An antibody Fv against a Cro/CI family regulator

The target was a Cro/CI family transcriptional regulator from Marinihelvus fidelis, possibly one domain of the full protein. Every structure and every gain, loss or tie described here came from computation, not measurement.

Target sequence: MALISAQGDAYVKEITLKEFLEENTQNAAAIALGVGQSAIAQMVSSNRDIRFVMDARGEVINAYELKPLGKQPARASQRAA

Starting Fv: VH: QVQLVQSGAEVKKPGSSVKVSCKASGGIFSILNISWVRQAPGQGLEWMGWINSVFGTTNYAQKFQGRVIITADESSNTAYMELNSLKSEDTAVYYCAKIRVPVSSKKKGGASGALDIWGQGTMVTVSS VL: DIVLTQTPLSLPVSLGDQASISCRSSQSLVDSDGDTQLHWYLQKPGQSPKLLIYKVSNRASGVPDRFSGSGSGTDFTLKISRVEAEDLGVYFCSQSVQFQRPTFGAGTKLELK

A model of the two together, with the target as the first chain:
């Protein structure tokens, strides 16, 4: 949960895609992310960590995807000089 | 209250380009879903394209494909529409407009894709 | 693209008249959520368009109740029960079934006789 301020429209809230879909449709998520509705279904089934940032009025004002920090493969063959 | 404020009027020569800005102001708001719509003098509304800044997704109307570039700068909360290879028939008022994803106190139905908030318009005149 | 056909293109009225504007779509405007994505805008002279009605019949904030929208499938109507001077201008219907590719009708000019 993002920091909450008592200054009305100043505070924001962060929720996951799954949390967003408890109260909103997949089409609402599609509009917020700028993707087709089938992509939303795929994001859910793949457990992608999509976060929505919402203002105090409940308007989606930003969204992003969190990806795990991964190790790069150790093999040099994926490198170009 | 969210407002979309556009850059000022421009006079351009044929063959040149124009870049119109659209800044969201009035609090912590996003240019997340911005469409560009133009209106030639005495004519109707013509949708040009749209951007969602989350993944940088754009769609352009077929008529403008290859001539229009729509971008967004989230740090300045500003969207831009650049139209290249200008012709006299590009003389129009250019609007930016925002789709909102409203929320209610109940489980919501489908979102409205309506253009809820409009900028004041930017007159672009193309003449020699 | 989805074509929206508005009739009439010009609607001369006297103040106090009832006005009715039609929008017909080349295909269904029902989206995958079952919502009908047909909207109405008013553009007063010298102003930006303003959202009047969204999803067929929902009045936008601040829109007087003399405006009403109706319709389903491909046929839609905007009605003004008693035209006031502030209602003069051009009315556009628009669809957002595919929100990434909206289209507009040609407009209906509401003007004094």
């Amino acid at each position: 949960m993002a920091l909450i301020s008592a200054q009305g429209d100043a505070y924001v809230k962060e929720i996951t895609l799954k949390e967003f879909l408890e109260e909103n449709t997949q089409n609402a998520a599609a509009i917020a992310l700028g993707v087709g509705q089938s992509a939303i279904a795929q994001m859910v089934s793949s457990n992608r960590d999509i976060r929505f940032v919402m203002d105090a009025r409940g308007e989606v004002i930003n969204a992003y995807e969190l990806k795990p920090l991964g190790k790069q493969p150790a093999r040099a063959s994926q490198r170009a000089a | 209250q969210v407002q979309l404020v556009q850059s000022g009027a421009e006079v351009k020569k044929p063959g040149s380009s124009v870049k119109v800005s659209c800044k969201a102001s009035g609090g912590i708001f996003s240019i997340l879903n911005i469409s560009w719509v133009r209106q030639a003098p005495g004519q109707g509304l013509e949708w040009m394209g749209w951007i969602n800044s989350v993944f940088g997704t754009t769609n352009y109307a077929q008529k403008f494909q290859g001539r229009v570039i729509i971008t967004a700068d989230e740090s300045s909360n500003t969207a831009y529409m650049e139209l290249n290879s200008l012709k006299s028939e590009d003389t129009a008022v250019y609007y930016c407009a925002k789709i909102r994803v409203p929320v209610s106190s109940k489980k919501k139905g489908g979102a409205s894709g309506a253009l809820d908030i409009w900028g004041q318009g930017t007159m672009v005149t193309v003449s020699s | 693209d989805i074509v929206l056909t508005q009739t009439p293109l010009s609607l001369p009225v006297s103040l106090g008249d009832q006005a009715s504007i039609s929008c017909r779509s080349s295909q269904s405007l029902v989206d995958s959520d079952g919502d009908t994505q047909l909207h109405w805008y008013l553009q007063k002279p010298g102003q930006s368009p303003k959202l009047l009605i969204y999803k067929v019949s929902n009045r936008a904030s601040g829109v007087p109740d003399r405006f009403s929208g109706s319709g389903s499938g491909t046929d839609f109507t905007l009605k003004i029960s008693r035209v006031e001077a502030e209602d003069l201008g051009v009315y556009f219907c628009s669809q957002s079934v595919q929100f990434q590719r909206p289209t507009f009708g040609a407009g209906t000019k509401l003007e004094l006789k």

Numbering runs sequentially along each chain rather than by an antibody scheme. Binder residues are marked VH or VL, and unmarked residues belong to the target.

The site combined a helix-and-loop stretch, roughly Thr25 to Gln37, with a loop and strand from Gly58 to Ala63. Initially, CDR-H2 covered Leu33, Gly34 and Val35, CDR-H1 met Ala32, Val60 and Ile61, and CDR-H3 reached Ile31 and Glu59. CDR-L1 hydrogen-bonded to Thr25 and Gln37. Each mutant was built on and compared with the incumbent, the best design so far.

VH G113N left predicted binding unchanged. The glycine in CDR-H3 had no steady contact, whereas asparagine packed against Ile31. The added contact brought no clear benefit, and the starting design remained the incumbent.

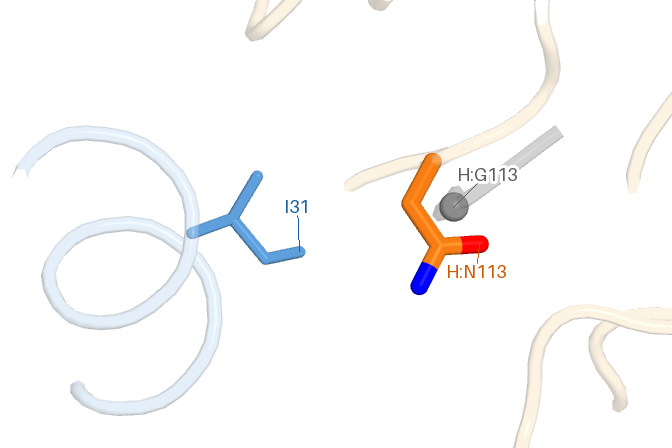
VH G113N beside Ile31, with the old side chain gray, the new one orange and target residues blue. Dashes in these pictures mark polar contacts in a single prediction; a bond that most other predictions lack is treated as absent in the text.

VH V54T+G110P was predicted to weaken binding. In CDR-H2, VH Val54 had packed on Leu33 and Ala63; threonine, similar in shape but polar, instead hydrogen-bonded to the Ala63 backbone. The proline in CDR-H3 lost the glycine's faint contact with Thr25, and the pose shifted. Lost hydrophobic packing or a stiffer loop could have been responsible.

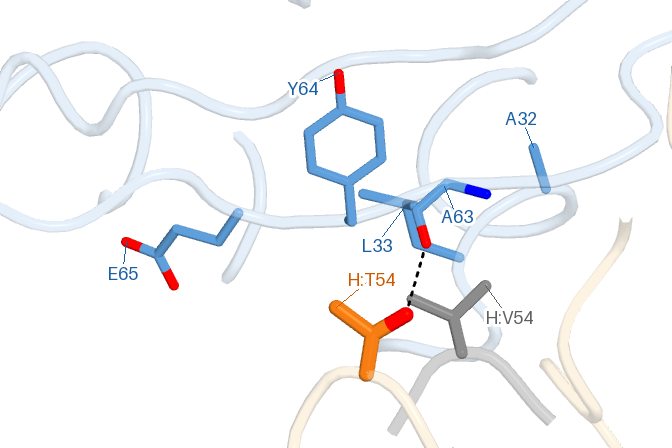
VH V54T with Ala32, Leu33, Ala63, Tyr64 and Glu65.

VH A111N + VL D31Q underperformed badly in silico. VH Ala111 had rested on Ala28, and VL Asp31 had grazed Asn27. The mutant could not be placed reliably, so its contacts offered no explanation, and neither substitution could be singled out.

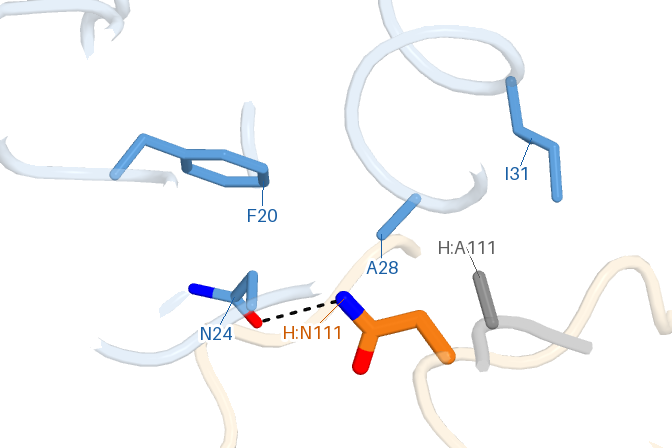
VH A111N with Phe20, Asn24, Ala28 and Ile31.

VH V54Y reduced predicted binding. Valine's packing on Leu33 and Ala63 gave way to an uncertain binding mode. As this was the only substitution, the likely inference was that a large aromatic ring fitted poorly where a compact aliphatic group had sat.

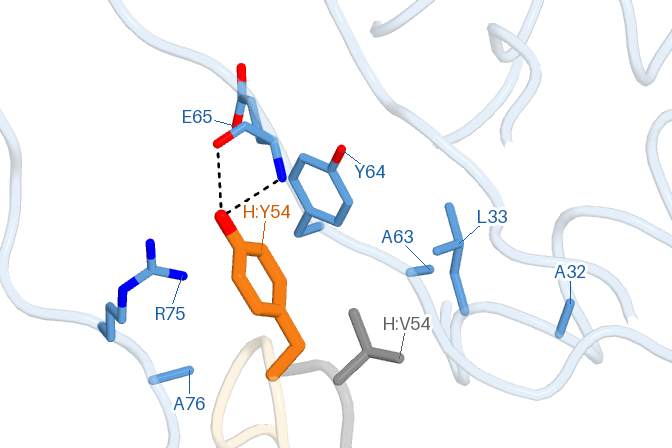
VH V54Y with nearby target residues, including Leu33, Ala63 and Tyr64.

VH F55L+G109S + VL D31N was predicted to destabilize the complex. VH Phe55 in CDR-H2 had covered Leu33, Val35 and Met43, while the smaller leucine only brushed the first two. The other two positions made marginal contacts before and after. Poorer coverage of this hydrophobic patch was a plausible cause, though not an isolated one.

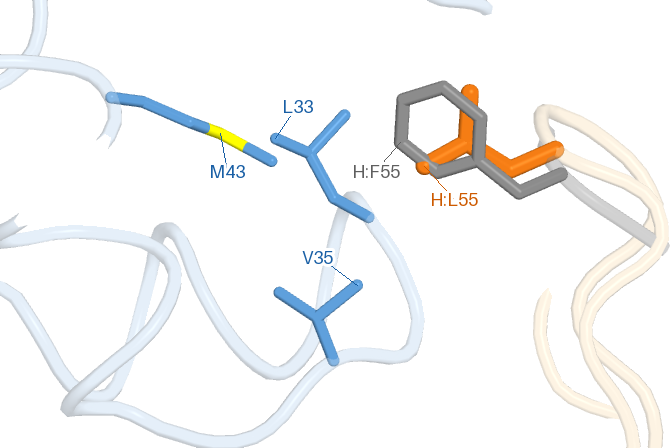
VH F55L with Leu33, Val35 and Met43.

VH F29S+P102L+G113N outperformed the incumbent in silico and replaced it. VH Pro102 in CDR-H3 had made no steady contact, but leucine packed along Arg57, Gly58 and Glu59. VH Ser29 gave up the phenylalanine's faint contacts, and VH Asn113 just touched Ile31. Elsewhere, VL Asp33 gained a hydrogen bond to Asn27. The leucine offered the most visible explanation, and G113N alone had been neutral, but the credit could not be assigned. All three were carried forward.

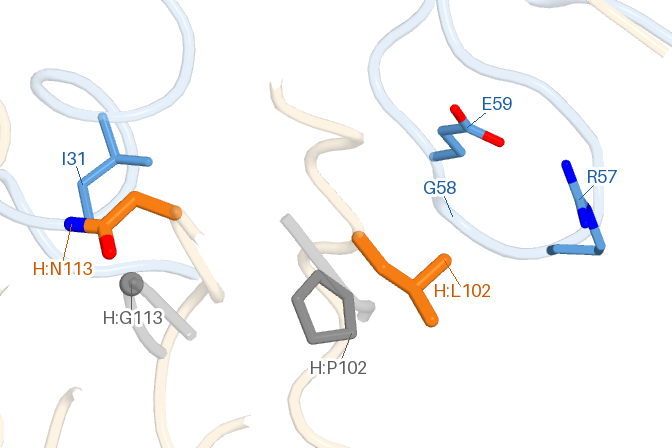
VH P102L and G113N with Ile31, Arg57, Gly58 and Glu59.

With VH L32K+S105K, predicted binding was sharply reduced. VH Leu32 in CDR-H1 had packed on Asn62 in the incumbent; lysine lay against Ile61 instead. VH position 105 only grazed Glu23 with either side chain. The pose moved, and CDR-H2 lost its packing between VH Phe55 and Val35. Placing a charge beside hydrophobic Ile61 may have been costly.

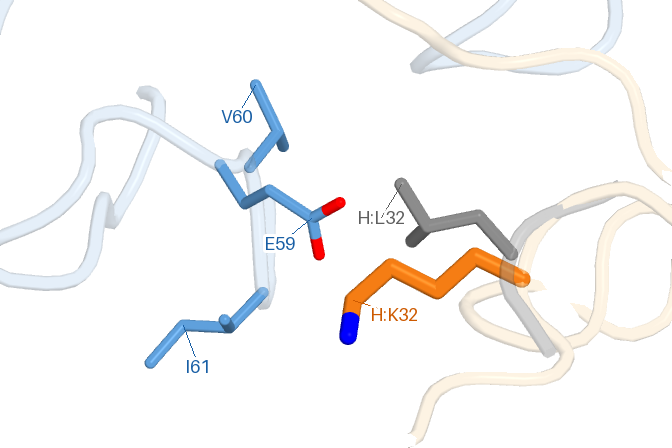
VH L32K with Glu59, Val60 and Ile61, the old binder laid onto the new pose.

VH A111V made no appreciable difference to predicted binding and was not kept. Valine packed on Ala28 and Ile31 just as alanine had, while some contacts elsewhere disappeared. The position seemed to tolerate a little more hydrophobic bulk without rewarding it.

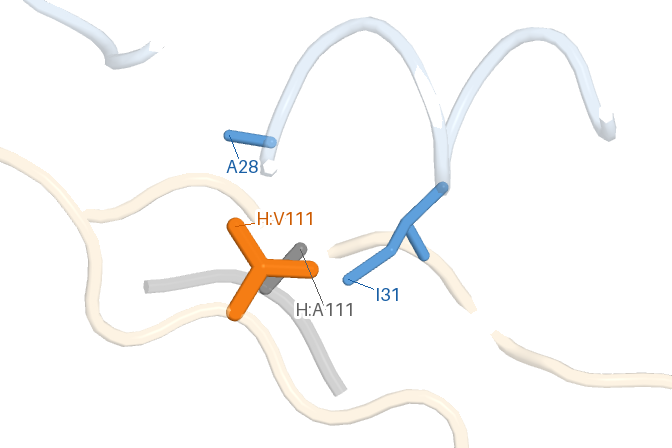
VH A111V with Ala28 and Ile31.

VH N52S also left predicted binding unchanged, so the incumbent stayed. The CDR-H2 asparagine had hydrogen-bonded to the backbones of Leu33 and Gly34. Serine retained the Leu33 bond and the packing on Gly34, suggesting that a shorter polar side chain sufficed.

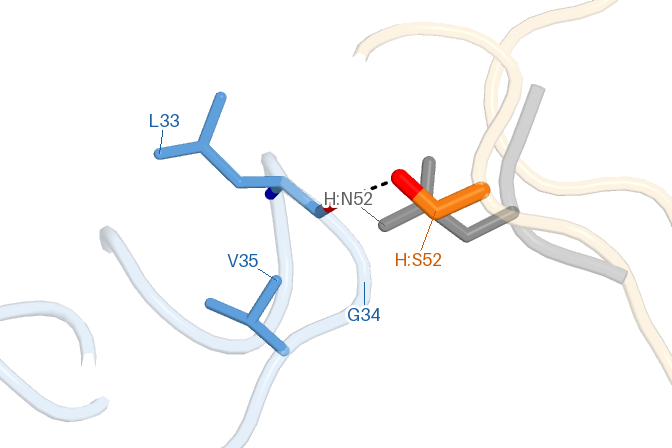
VH N52S with Leu33, Gly34 and Val35.

VH V101P + VL D33Q was predicted to destabilize the complex severely. VH Val101 had packed on Ile31, Ala32 and Val60 and formed a backbone hydrogen bond with Val60. VL Asp33 had hydrogen-bonded to Thr25 and Asn27. No dependable pose emerged for the mutant. Proline lacks a backbone NH and glutamine lacks aspartate's charge, so either could have disrupted an anchor.

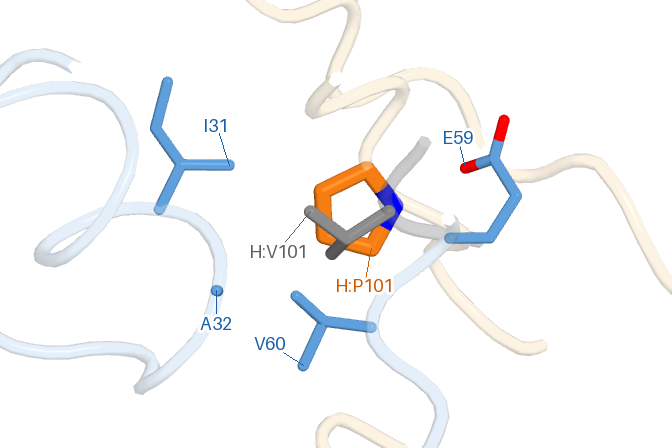
VH V101P with Ile31, Ala32, Glu59 and Val60.

VH L102D + VL S32H+D33E fell far below the incumbent in silico. Leucine's packing along Arg57 to Glu59 shrank to a faint touch on Gly58, and aspartate introduced a negative charge near Glu59. In CDR-L1, histidine kept the hydrogen bond to Gln37, while the longer glutamate kept the bond to Thr25 but lost that to Asn27. Both the CDR-H3 and CDR-L1 losses may have mattered.

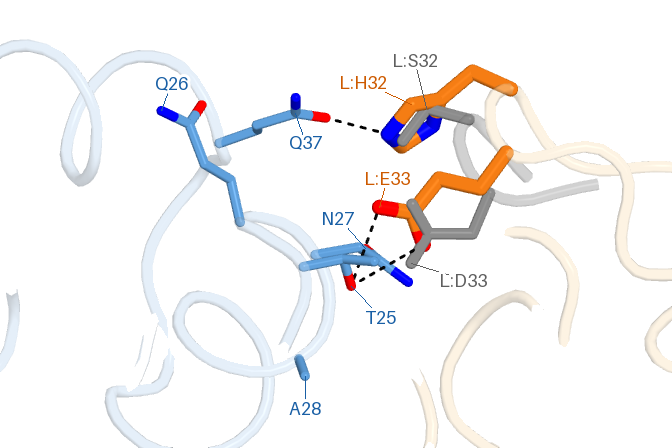
VL D33E and S32H with Thr25, Gln26, Asn27, Ala28 and Gln37.

VH I28V+N52S was neutral for predicted binding and was not adopted. The shorter valine in CDR-H1 retained Ile61 but lost Gln7 and Val12, and the serine behaved as before. Those two outlying contacts appeared dispensable.

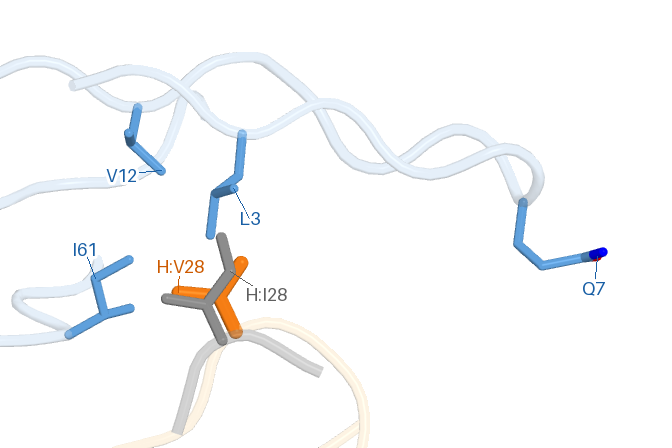
VH I28V with Leu3, Gln7, Val12 and Ile61.

VH S30Q+L102R was predicted to strengthen binding and became the incumbent. VH Ser30 had simply packed on Asn62. Glutamine kept that contact, hydrogen-bonded to Asn62 and formed a backbone-to-backbone bond with Ile61, while its CDR-H1 neighbors gained packing on the same strand. Arginine touched Arg57 to Glu59 more lightly than leucine had, so the visible gains lay mainly in CDR-H1.

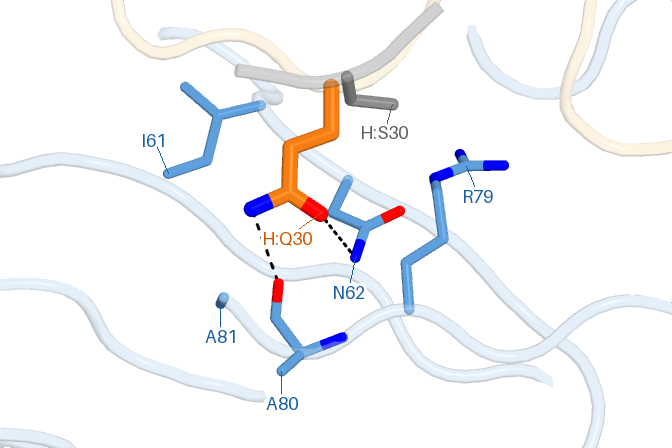
VH S30Q with Ile61, Asn62, Arg79, Ala80 and Ala81.

VH V54G + VL D35E greatly reduced predicted binding. Without a side chain, VH position 54 lost its packing on Leu33 and Ala63 and merely skimmed the strand. VL Glu35 lost the aspartate's faint contacts with Thr25 and Asn27. The pose shifted, and VH Gln30 lost its hydrogen bonds. Despite the accompanying substitution, this fitted the view that VH position 54 needed a compact hydrophobic group.

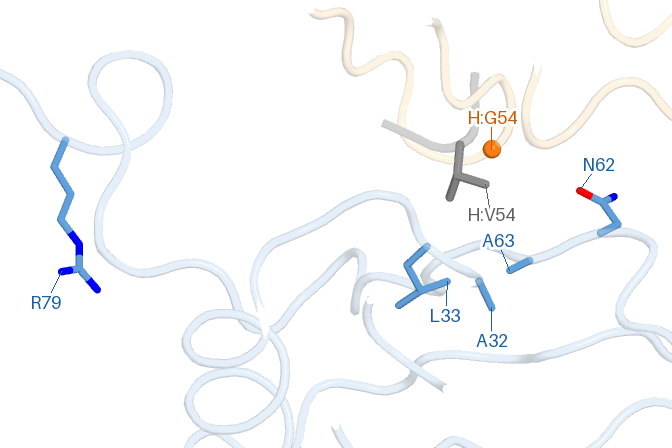
VH V54G with Ala32, Leu33, Asn62, Ala63 and Arg79.

VH Q30S underperformed in silico. Serine still packed on Asn62 and bonded to the Ile61 backbone, but the hydrogen bond to Asn62 vanished, as did neighboring packing on Ile61. This reversion isolated a benefit of glutamine with VH Arg102 present, perhaps because its longer side chain seated CDR-H1 better.

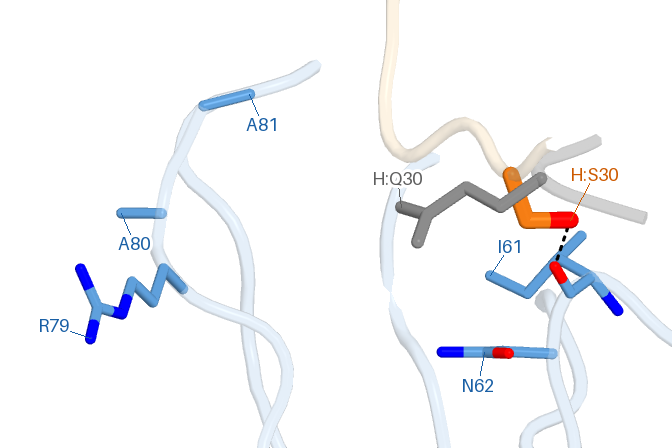
VH Q30S with Ile61, Asn62, Arg79, Ala80 and Ala81.

VH A114P improved predicted binding and became the incumbent. Neither alanine nor proline at this CDR-H3 position made a steady target contact. Elsewhere, VH Lys98 gained a salt bridge with Glu59, VH Leu32 packed on Asn62 and VH Asn52 on Leu33, although VH Gln30 lost its hydrogen bond to Asn62. Proline may have acted indirectly by restricting the loop's shape.

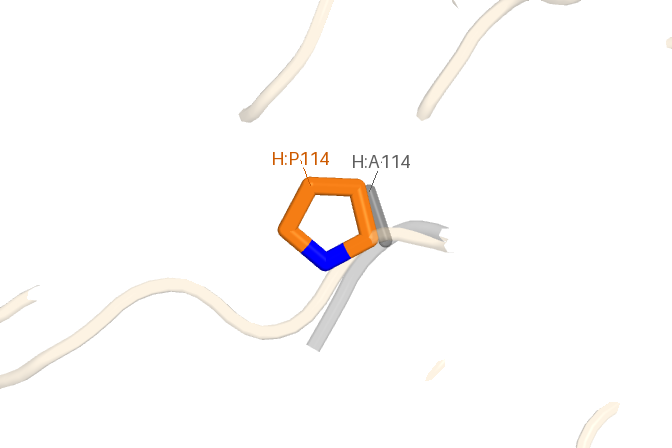
VH A114P, with the old binder laid onto the new pose and no target residue near enough to draw.

That mutant was the best overall, carrying VH F29S+S30Q+P102R+G113N+A114P and an unchanged VL. It far outperformed the starting design in silico, with a confidently modelled interface.

Final Fv: VH: QVQLVQSGAEVKKPGSSVKVSCKASGGISQILNISWVRQAPGQGLEWMGWINSVFGTTNYAQKFQGRVIITADESSNTAYMELNSLKSEDTAVYYCAKIRVRVSSKKKGGASNPLDIWGQGTMVTVSS VL: DIVLTQTPLSLPVSLGDQASISCRSSQSLVDSDGDTQLHWYLQKPGQSPKLLIYKVSNRASGVPDRFSGSGSGTDFTLKISRVEAEDLGVYFCSQSVQFQRPTFGAGTKLELK

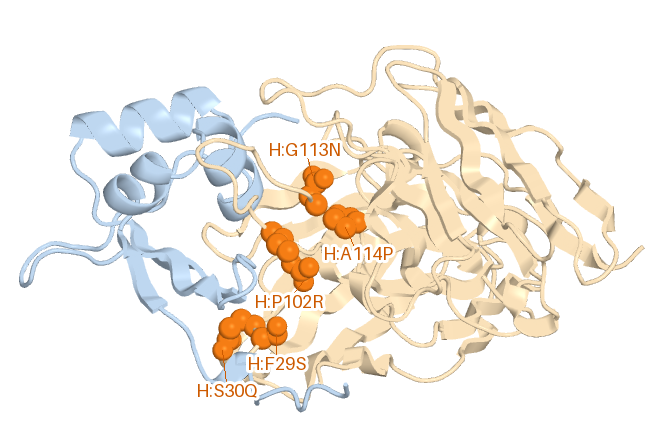
The final complex, with the target pale blue, the binder pale orange and side chains that differ from the start as orange spheres.

For this target, the predictions favored hydrophobic cover over Leu33, Val35, Met43 and Ala63, supplied by compact VH Val54 and aromatic VH Phe55, with a small polar residue at VH position 52 bonding to nearby backbone. Along Ile61 and Asn62, they favored VH Gln30 flanked by aliphatic residues at VH positions 28 and 32.

In the final model, CDR-H3 paired with the target backbone through VH Val101 at Val60 and VH Val103 at Gly58, while VH Lys108 bonded to the backbones of Leu21 and Glu23. VH Lys98 and VH Arg102 formed salt bridges with Glu59, despite the arginine's closeness to Arg57. Behind these contacts, proline was preferred to alanine at VH position 114. Short polar side chains at VL positions 31 to 33 served Thr25, Asn27 and Gln37.

The predictions most directly disfavored tyrosine at VH position 54 and serine at VH position 30. On weaker evidence from combined substitutions, they also argued against threonine or glycine at VH 54, leucine at VH 55, lysine at VH 32, proline at VH 101, aspartate at VH 102, asparagine at VH 111 and longer side chains in CDR-L1.